# Mutating a minibinder against a CoA-binding domain-containing protein

The binder covers a surface of a CoA-binding domain-containing protein where several loops meet stretches of helix. This surface mixes nonpolar side chains with charged groups and exposed backbone.

Target sequence: MASTEATLRSFFQASKYAVVGASTNTEKFGYKVFKWYVNHGLPATPINPSAPAINVDGKDYPTAASLSALQEAEGTAVSIITAPPVTKKTLEEAKDLGIQAVFLQPGTFDDDVLANARENFATVLAGKGGAGSEGWCVLVDGERGLRAAGKL

Starting minibinder, 77 residues: SEEDDRDHRRLIRLFRENGFDHLIDIGERLFAPFREARRREREKGKLSPEDHAIVFEYRNFVGYVIILVRQKREAQQ

Predicted complex (target, then binder):
Amino acid sequence: MASTEATLRSFFQASKYAVVGASTNTEKFGYKVFKWYVNHGLPATPINPSAPAINVDGKDYPTAASLSALQEAEGTAVSIITAPPVTKKTLEEAKDLGIQAVFLQPGTFDDDVLANARENFATVLAGKGGAGSEGWCVLVDGERGLRAAGKL
Amino acid sequence: SEEDDRDHRRLIRLFRENGFDHLIDIGERLFAPFREARRREREKGKLSPEDHAIVFEYRNFVGYVIILVRQKREAQQ
């Protein structure tokens, strides 16, 4: 079984990222997580089916409507910040595209979604979301992951 | 529900005990819509797509604070 450090390293060693649930609304976690990738200089594509771009600190970052719109999806590590029904559909799409690494923010999954992720993906950063649960949040744990991957 | 209210009060105590008082206002703003979405869920037996998003935002926030508390406690050891 891979250690916590090894799992963080595996996710953050990716050459590129996608942020599913990226948001134009600066008060939402979809915005905050995407901004985290931008601020750390990580090549990340914001996934948003309706907004054509997300503005971070005065700069517009073009969105892709879905994971299927990525040029080279297989090598992409995916951060997911969506409600569980959307997460479930996103994981199905990611599996079909050959994506192997997913980071599920707290609240993005129920037990069924989590079990599916762990069965179908080589690298899963997730836990039991909600109060009193051990889990992962890129805003808190992401720099630890970058250090583990040699990128900090 | 009474359980949701109790869990939220426990969360607010966690903020105060760990020096996250600045997050209480955010928590209250997210809890009010969450409480109403949960009431609708109990009445209708399921969450609408709009209510799923509301519930998710609150739950992600709760997880964020709990993970911050974990990180703070680990840093003090």

The binder engages through its third helix. Its F56 rests against target I81, T82, A83, G107 and T108, its Y64 against target F29, C137, L139 and V140, and its R70 pairs with target E134 and D141. Below, residues belong to the binder unless marked as the target's.

Nothing here is measured in a lab: every structure and every effect is a computed prediction. Each variant adds one mutation to the parent sequence, meaning the best design so far.

## F56->A

With F56->A, predicted binding deteriorates sharply relative to the parent sequence. The phenyl ring spans target I81, T82, A83, G107 and T108, whereas the alanine variant cannot be placed reliably on the target. A methyl group is probably far too small to cover this patch.

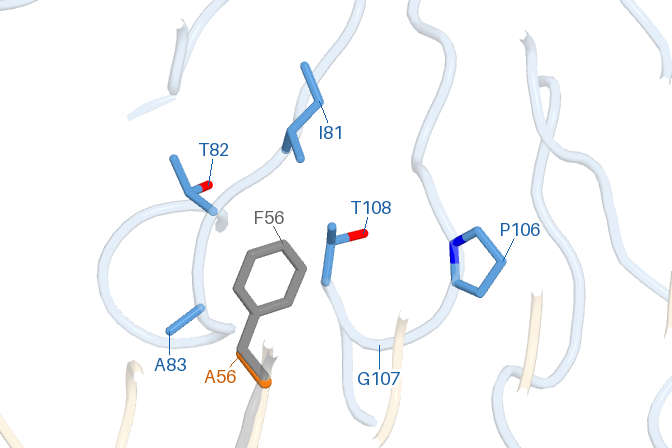
F56->A beside target I81, T82, A83, P106, G107 and T108, with the old side chain in gray, the new one in orange and target residues in blue. Dashes in these pictures mark polar contacts in a single prediction; the description keeps to bonds found in a majority of the models.

## R70->L

The R70->L variant's predicted affinity is much lower than that of the parent sequence. Arginine forms salt bridges with target E134 and D141 and a hydrogen bond to the backbone of target G135. Leucine can do neither, which may explain why no dependable binding mode emerges.

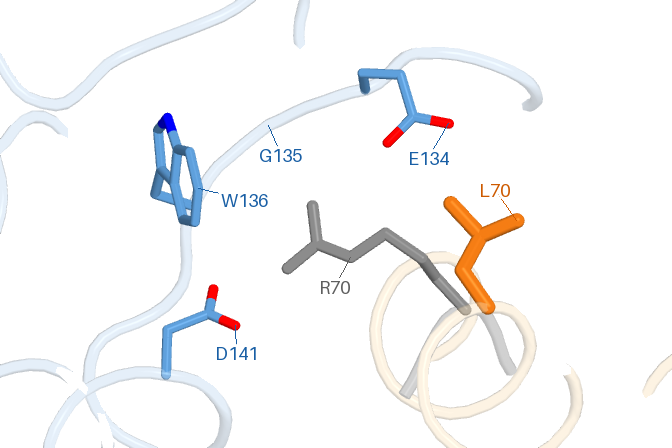
R70->L overlaid on the parent's pose, with target E134, G135, W136 and D141.

## E57->Y

Carrying E57->Y, the modelled complex appears far less stable than that of the parent sequence. Glutamate lies against target K28; with tyrosine, the binder's position is uncertain. Removing a negative charge beside a lysine is a plausible cost.

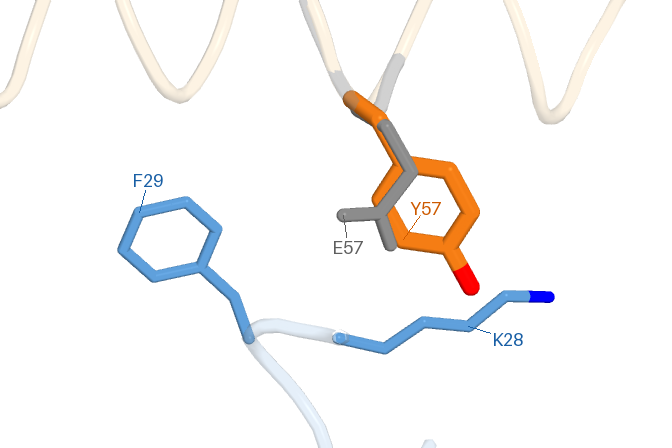
E57->Y overlaid on the parent's pose, with target K28 and F29.

## I67->A

Carrying I67->A, the binder is predicted to bind better than the parent sequence. Isoleucine touches target G135, W136, C137 and V140, while alanine keeps only V140. The binder shifts: E57 gains a hydrogen bond to the backbone of target F29, and H52 moves from target P85 to A83 and P84. F56 loses target T108, and L68 loses target V140.

The smaller side chain may let the helix settle more favorably, even at the price of local contacts. I67->A is carried forward.

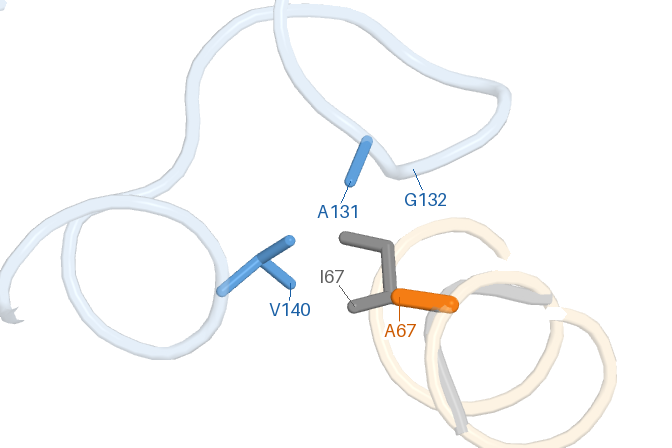
I67->A with target A131, G132 and V140, the earlier binder overlaid on the new pose.

## R70->M

Set against the parent sequence, the R70->M variant has far inferior computed binding. In the shifted parent, arginine donates hydrogen bonds to the backbone of target A131 and G132. Methionine yields no trustworthy pose. Like leucine, it lacks charge and side-chain donors, suggesting that this position needs polar chemistry.

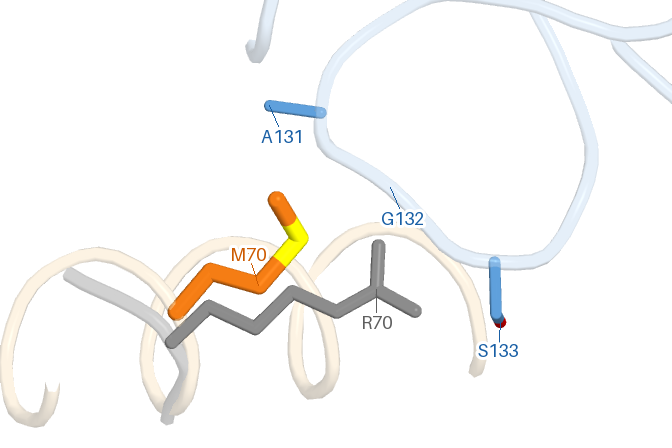
R70->M overlaid on the parent's pose, with target A131, G132 and S133.

## R59->P

The predicted outcome of R59->P is a large loss of binding. The parent's arginine forms a salt bridge with target E134, and the variant has no well-defined placement. Proline removes the charge and also tends to break helices, since its backbone cannot donate a hydrogen bond. This variant cannot separate the two effects.

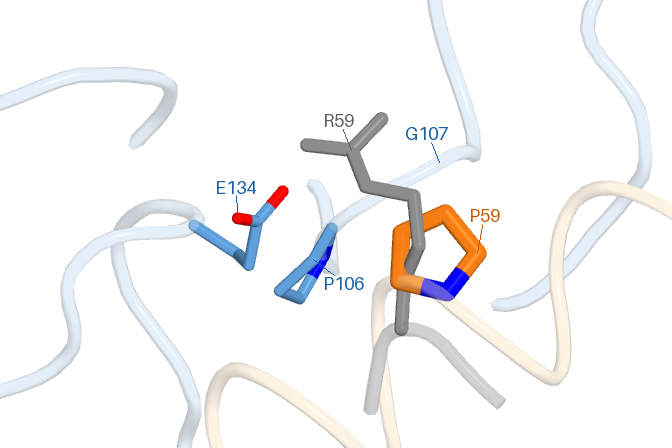
R59->P with target P106, G107 and E134.

## I66->H

With I66->H, predicted binding improves relative to the parent sequence. Isoleucine leans on target S133, whereas histidine hydrogen-bonds to that residue's backbone. The binder shifts again: H52 returns from target A83 and P84 to P85, F56 regains target T108, and R59 meets target A131, while E57 loses its packing against target F29.

A polar side chain plausibly suits this loop's exposed backbone better than a hydrocarbon does. I66->H joins I67->A in the parent sequence.

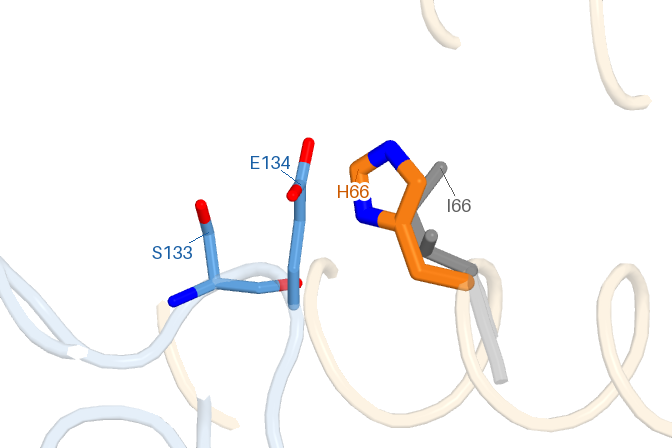
I66->H with target S133 and E134, the earlier binder overlaid on the new pose.

## G63->A

The G63->A variant's computed affinity is far below that of the parent sequence. Glycine only grazes target P106, S133 and G135. Alanine presses on target C137 and the binder moves, separating Y64 from that cysteine and R59 from target A131. N60 trades packing against target P106 for a hydrogen bond to its backbone, and H52 adds target A83 and P84.

The helix probably passes so close to the target here that even a methyl group displaces it.

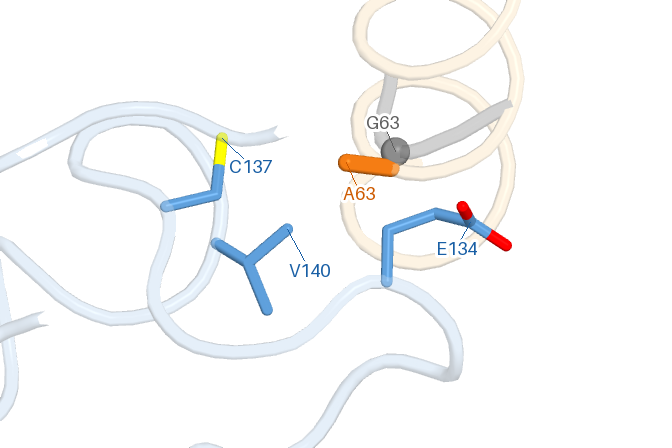
G63->A with target E134, C137 and V140, the earlier binder overlaid on the new pose.

## E57->R

Carrying E57->R, the modelled complex appears much less stable than that of the parent sequence. Glutamate contacts target K28 and hydrogen-bonds to the backbone of target F29; arginine leaves the binding geometry unresolved. The reversed charge likely repels the lysine, and arginine cannot replace glutamate as a hydrogen-bond acceptor.

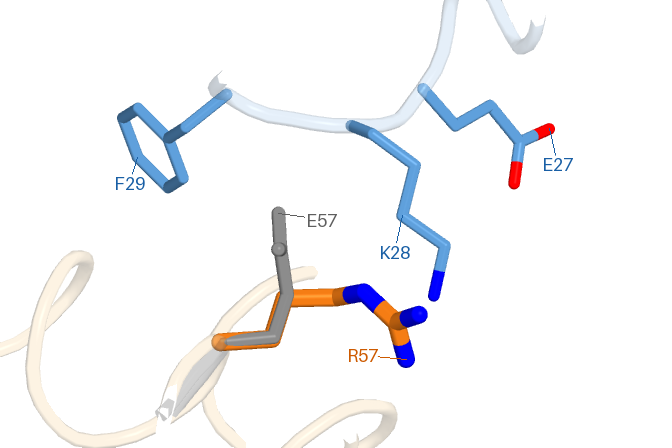
E57->R overlaid on the parent's pose, with target E27, K28 and F29.

## Y64->M

Carrying Y64->M, the binder is essentially unchanged from the parent sequence in predicted binding. Tyrosine covers target F29, C137, L139 and V140, and methionine keeps the first two. Elsewhere, H52 adds target A83 and H66 nestles against target S133. A flexible nonpolar chain seems to be an adequate substitute for the ring, but with no advantage, Y64 stays.

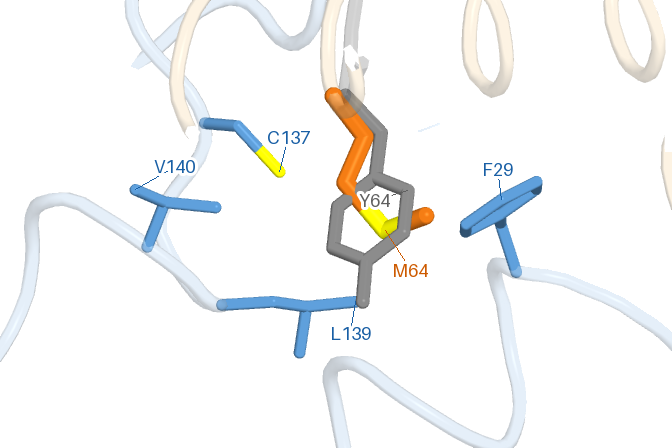
Y64->M with target F29, C137, L139 and V140.

## E57->I

Set against the parent sequence, the E57->I variant shows greatly inferior predicted binding. Glutamate reaches target K28 and the backbone of target F29, but no convincing complex is obtained with isoleucine. As with tyrosine and arginine, the missing carboxylate is a likely cause.

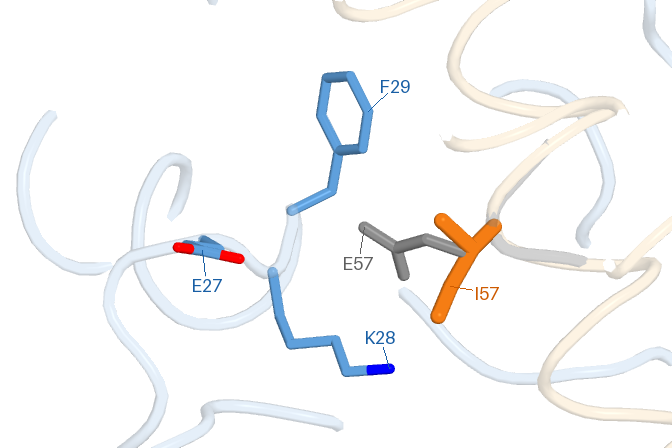
E57->I overlaid on the parent's pose, with target E27, K28 and F29.

## H52->F

The computed outcome of H52->F is a large loss of binding. Both rings sit against target P85, and the only contact lost is between N60 and target P106. The contacts do not explain a drop this large.

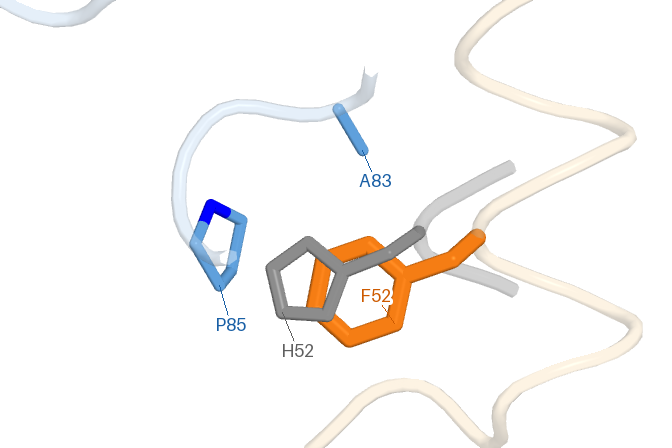
H52->F with target A83 and P85.

## N60->I

With N60->I, modelled binding deteriorates relative to the parent sequence. Asparagine touches target F29 and P106, while isoleucine touches target F29 and I81. E57 loses its hydrogen bond to the backbone of target F29, and Y64 loses target C137. The branched, nonpolar side chain may disturb the fit of its neighbors along the helix.

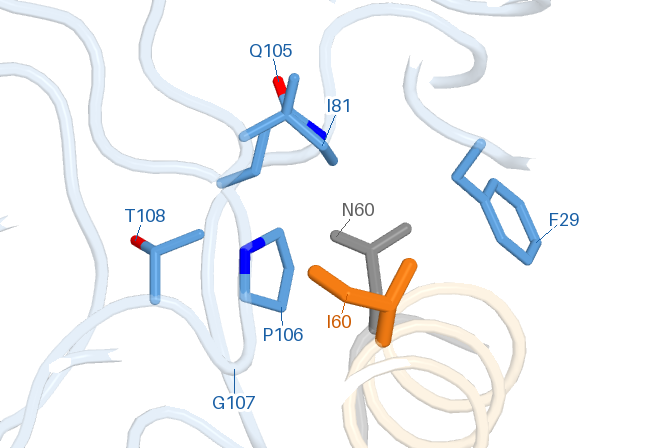
N60->I with target F29, I81, Q105, P106, G107 and T108.

## F15->I

The F15->I variant's predicted affinity is higher than that of the parent sequence. Position 15 lies in the first helix, where neither side chain makes a persistent target contact. R59 loses target A131, and E74 loses a salt bridge with target R144, so the contacts do not account for the gain. An effect on the binder's own packing is possible. F15->I is carried forward.

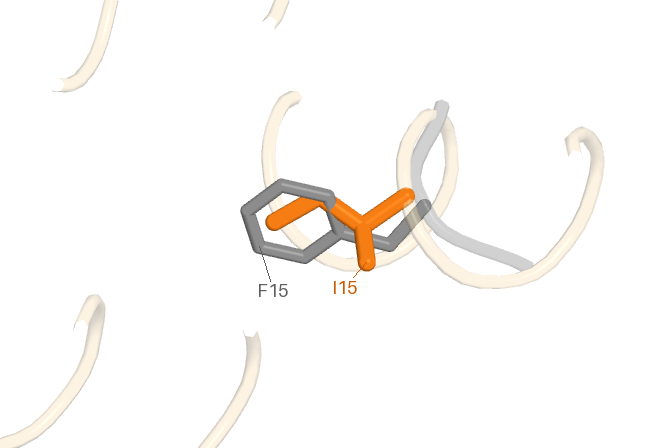
F15->I, with no target residue near enough to be drawn.

## A67->W

Carrying A67->W, the modelled complex appears far less stable than that of the parent sequence. Tryptophan touches target V140 as alanine does, but the binder is displaced. F56 loses target T108, Y64 loses target C137, and H52 slides from target P85 to P84. New salt bridges, from R29 to target E27 and from R59 to target E134, apparently fail to compensate.

With alanine favored over both isoleucine and tryptophan, bulk here probably keeps the helix from seating well.

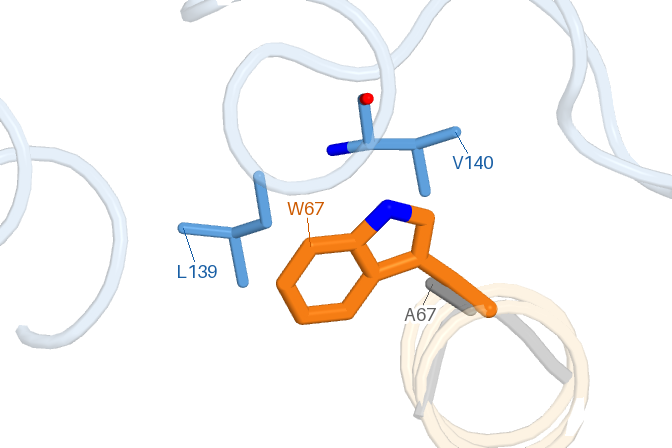
A67->W with target L139 and V140, the earlier binder overlaid on the new pose.

## Q71->L

Carrying Q71->L, the binder is expected to bind about as well as the parent sequence. Leucine keeps glutamine's packing against target V140 but gives up the hydrogen bond to its backbone, while N60 gains one to target Q105. Either the original bond contributes little or the changes offset each other. Q71 stays.

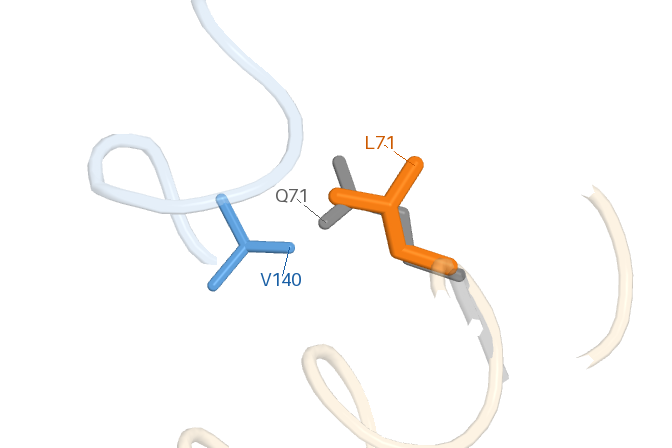
Q71->L with target V140.

## F56->I

Set against the parent sequence, the F56->I variant has inferior computed binding. Isoleucine retains target I81, T82 and G107 but misses A83 and T108. Y64 loses target C137 and L139, H52 moves from target P85 to A83 and P84, and R59 gains a salt bridge with target E134. Together with the alanine result, this suggests that the patch needs the breadth of the ring.

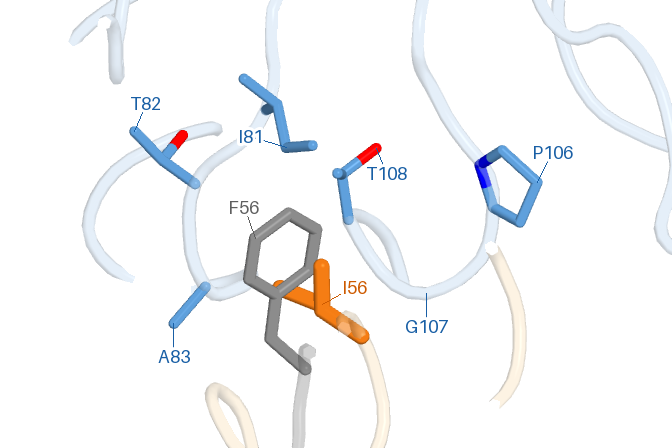
F56->I with target I81, T82, A83, P106, G107 and T108.

## E57->D

The predicted outcome of E57->D is a loss of binding. Aspartate forms a salt bridge with target K28 but loses both the packing and the backbone hydrogen bond at target F29. Y64 also loses target C137. Keeping the charge seems to soften the penalty seen with other replacements, yet a chain one carbon shorter apparently lacks the reach.

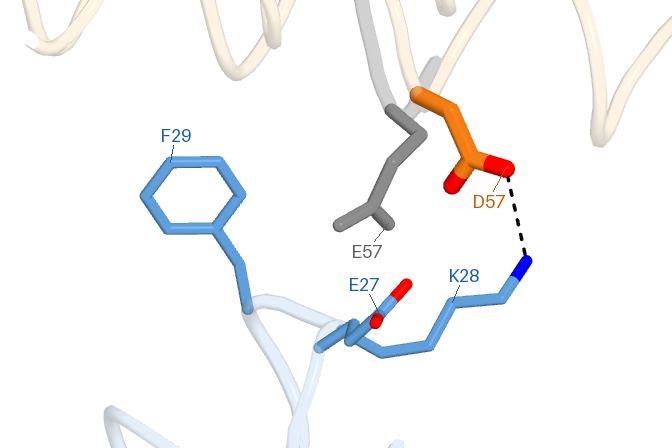
E57->D with target E27, K28 and F29.

## The resulting design

The best design of the series combines F15->I, I66->H and I67->A. It is predicted to bind far better than the starting sequence, and its interface is modelled with confidence.

Final sequence: SEEDDRDHRRLIRLIRENGFDHLIDIGERLFAPFREARRREREKGKLSPEDHAIVFEYRNFVGYVHALVRQKREAQQ

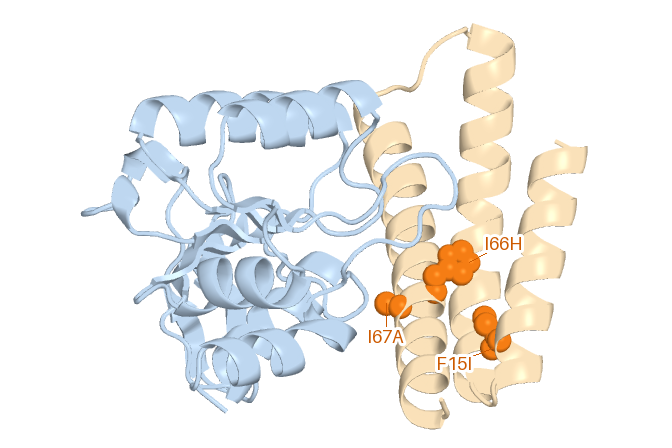
The whole final complex, with the target in pale blue, the binder in pale orange and side chains that differ from the start as orange spheres.

## What this target wants from a binder

The predictions favor a closely seated helix with three anchors. Position 56 calls for a broad aromatic ring across the target loops around I81 and G107. Position 57 calls for glutamate, acidic beside target K28 and long enough to reach the backbone of target F29. Position 70 calls for arginine, which in the final model engages target D141 and the backbone of target G135, despite the like charge of target R144 nearby.

Between the anchors, they favor small residues: glycine at 63 and alanine at 67. Histidine at 52, asparagine at 60 and histidine at 66, which ends up against target E134, each outrank the nonpolar alternative tried. Position 64 tolerates methionine and position 71 leucine, while isoleucine is preferred to phenylalanine at 15, away from the interface.

The predictions argue against shrinking F56, altering the charge or length of E57, making position 70 nonpolar, adding bulk at 63 or 67, and placing proline at 59 in the binding helix.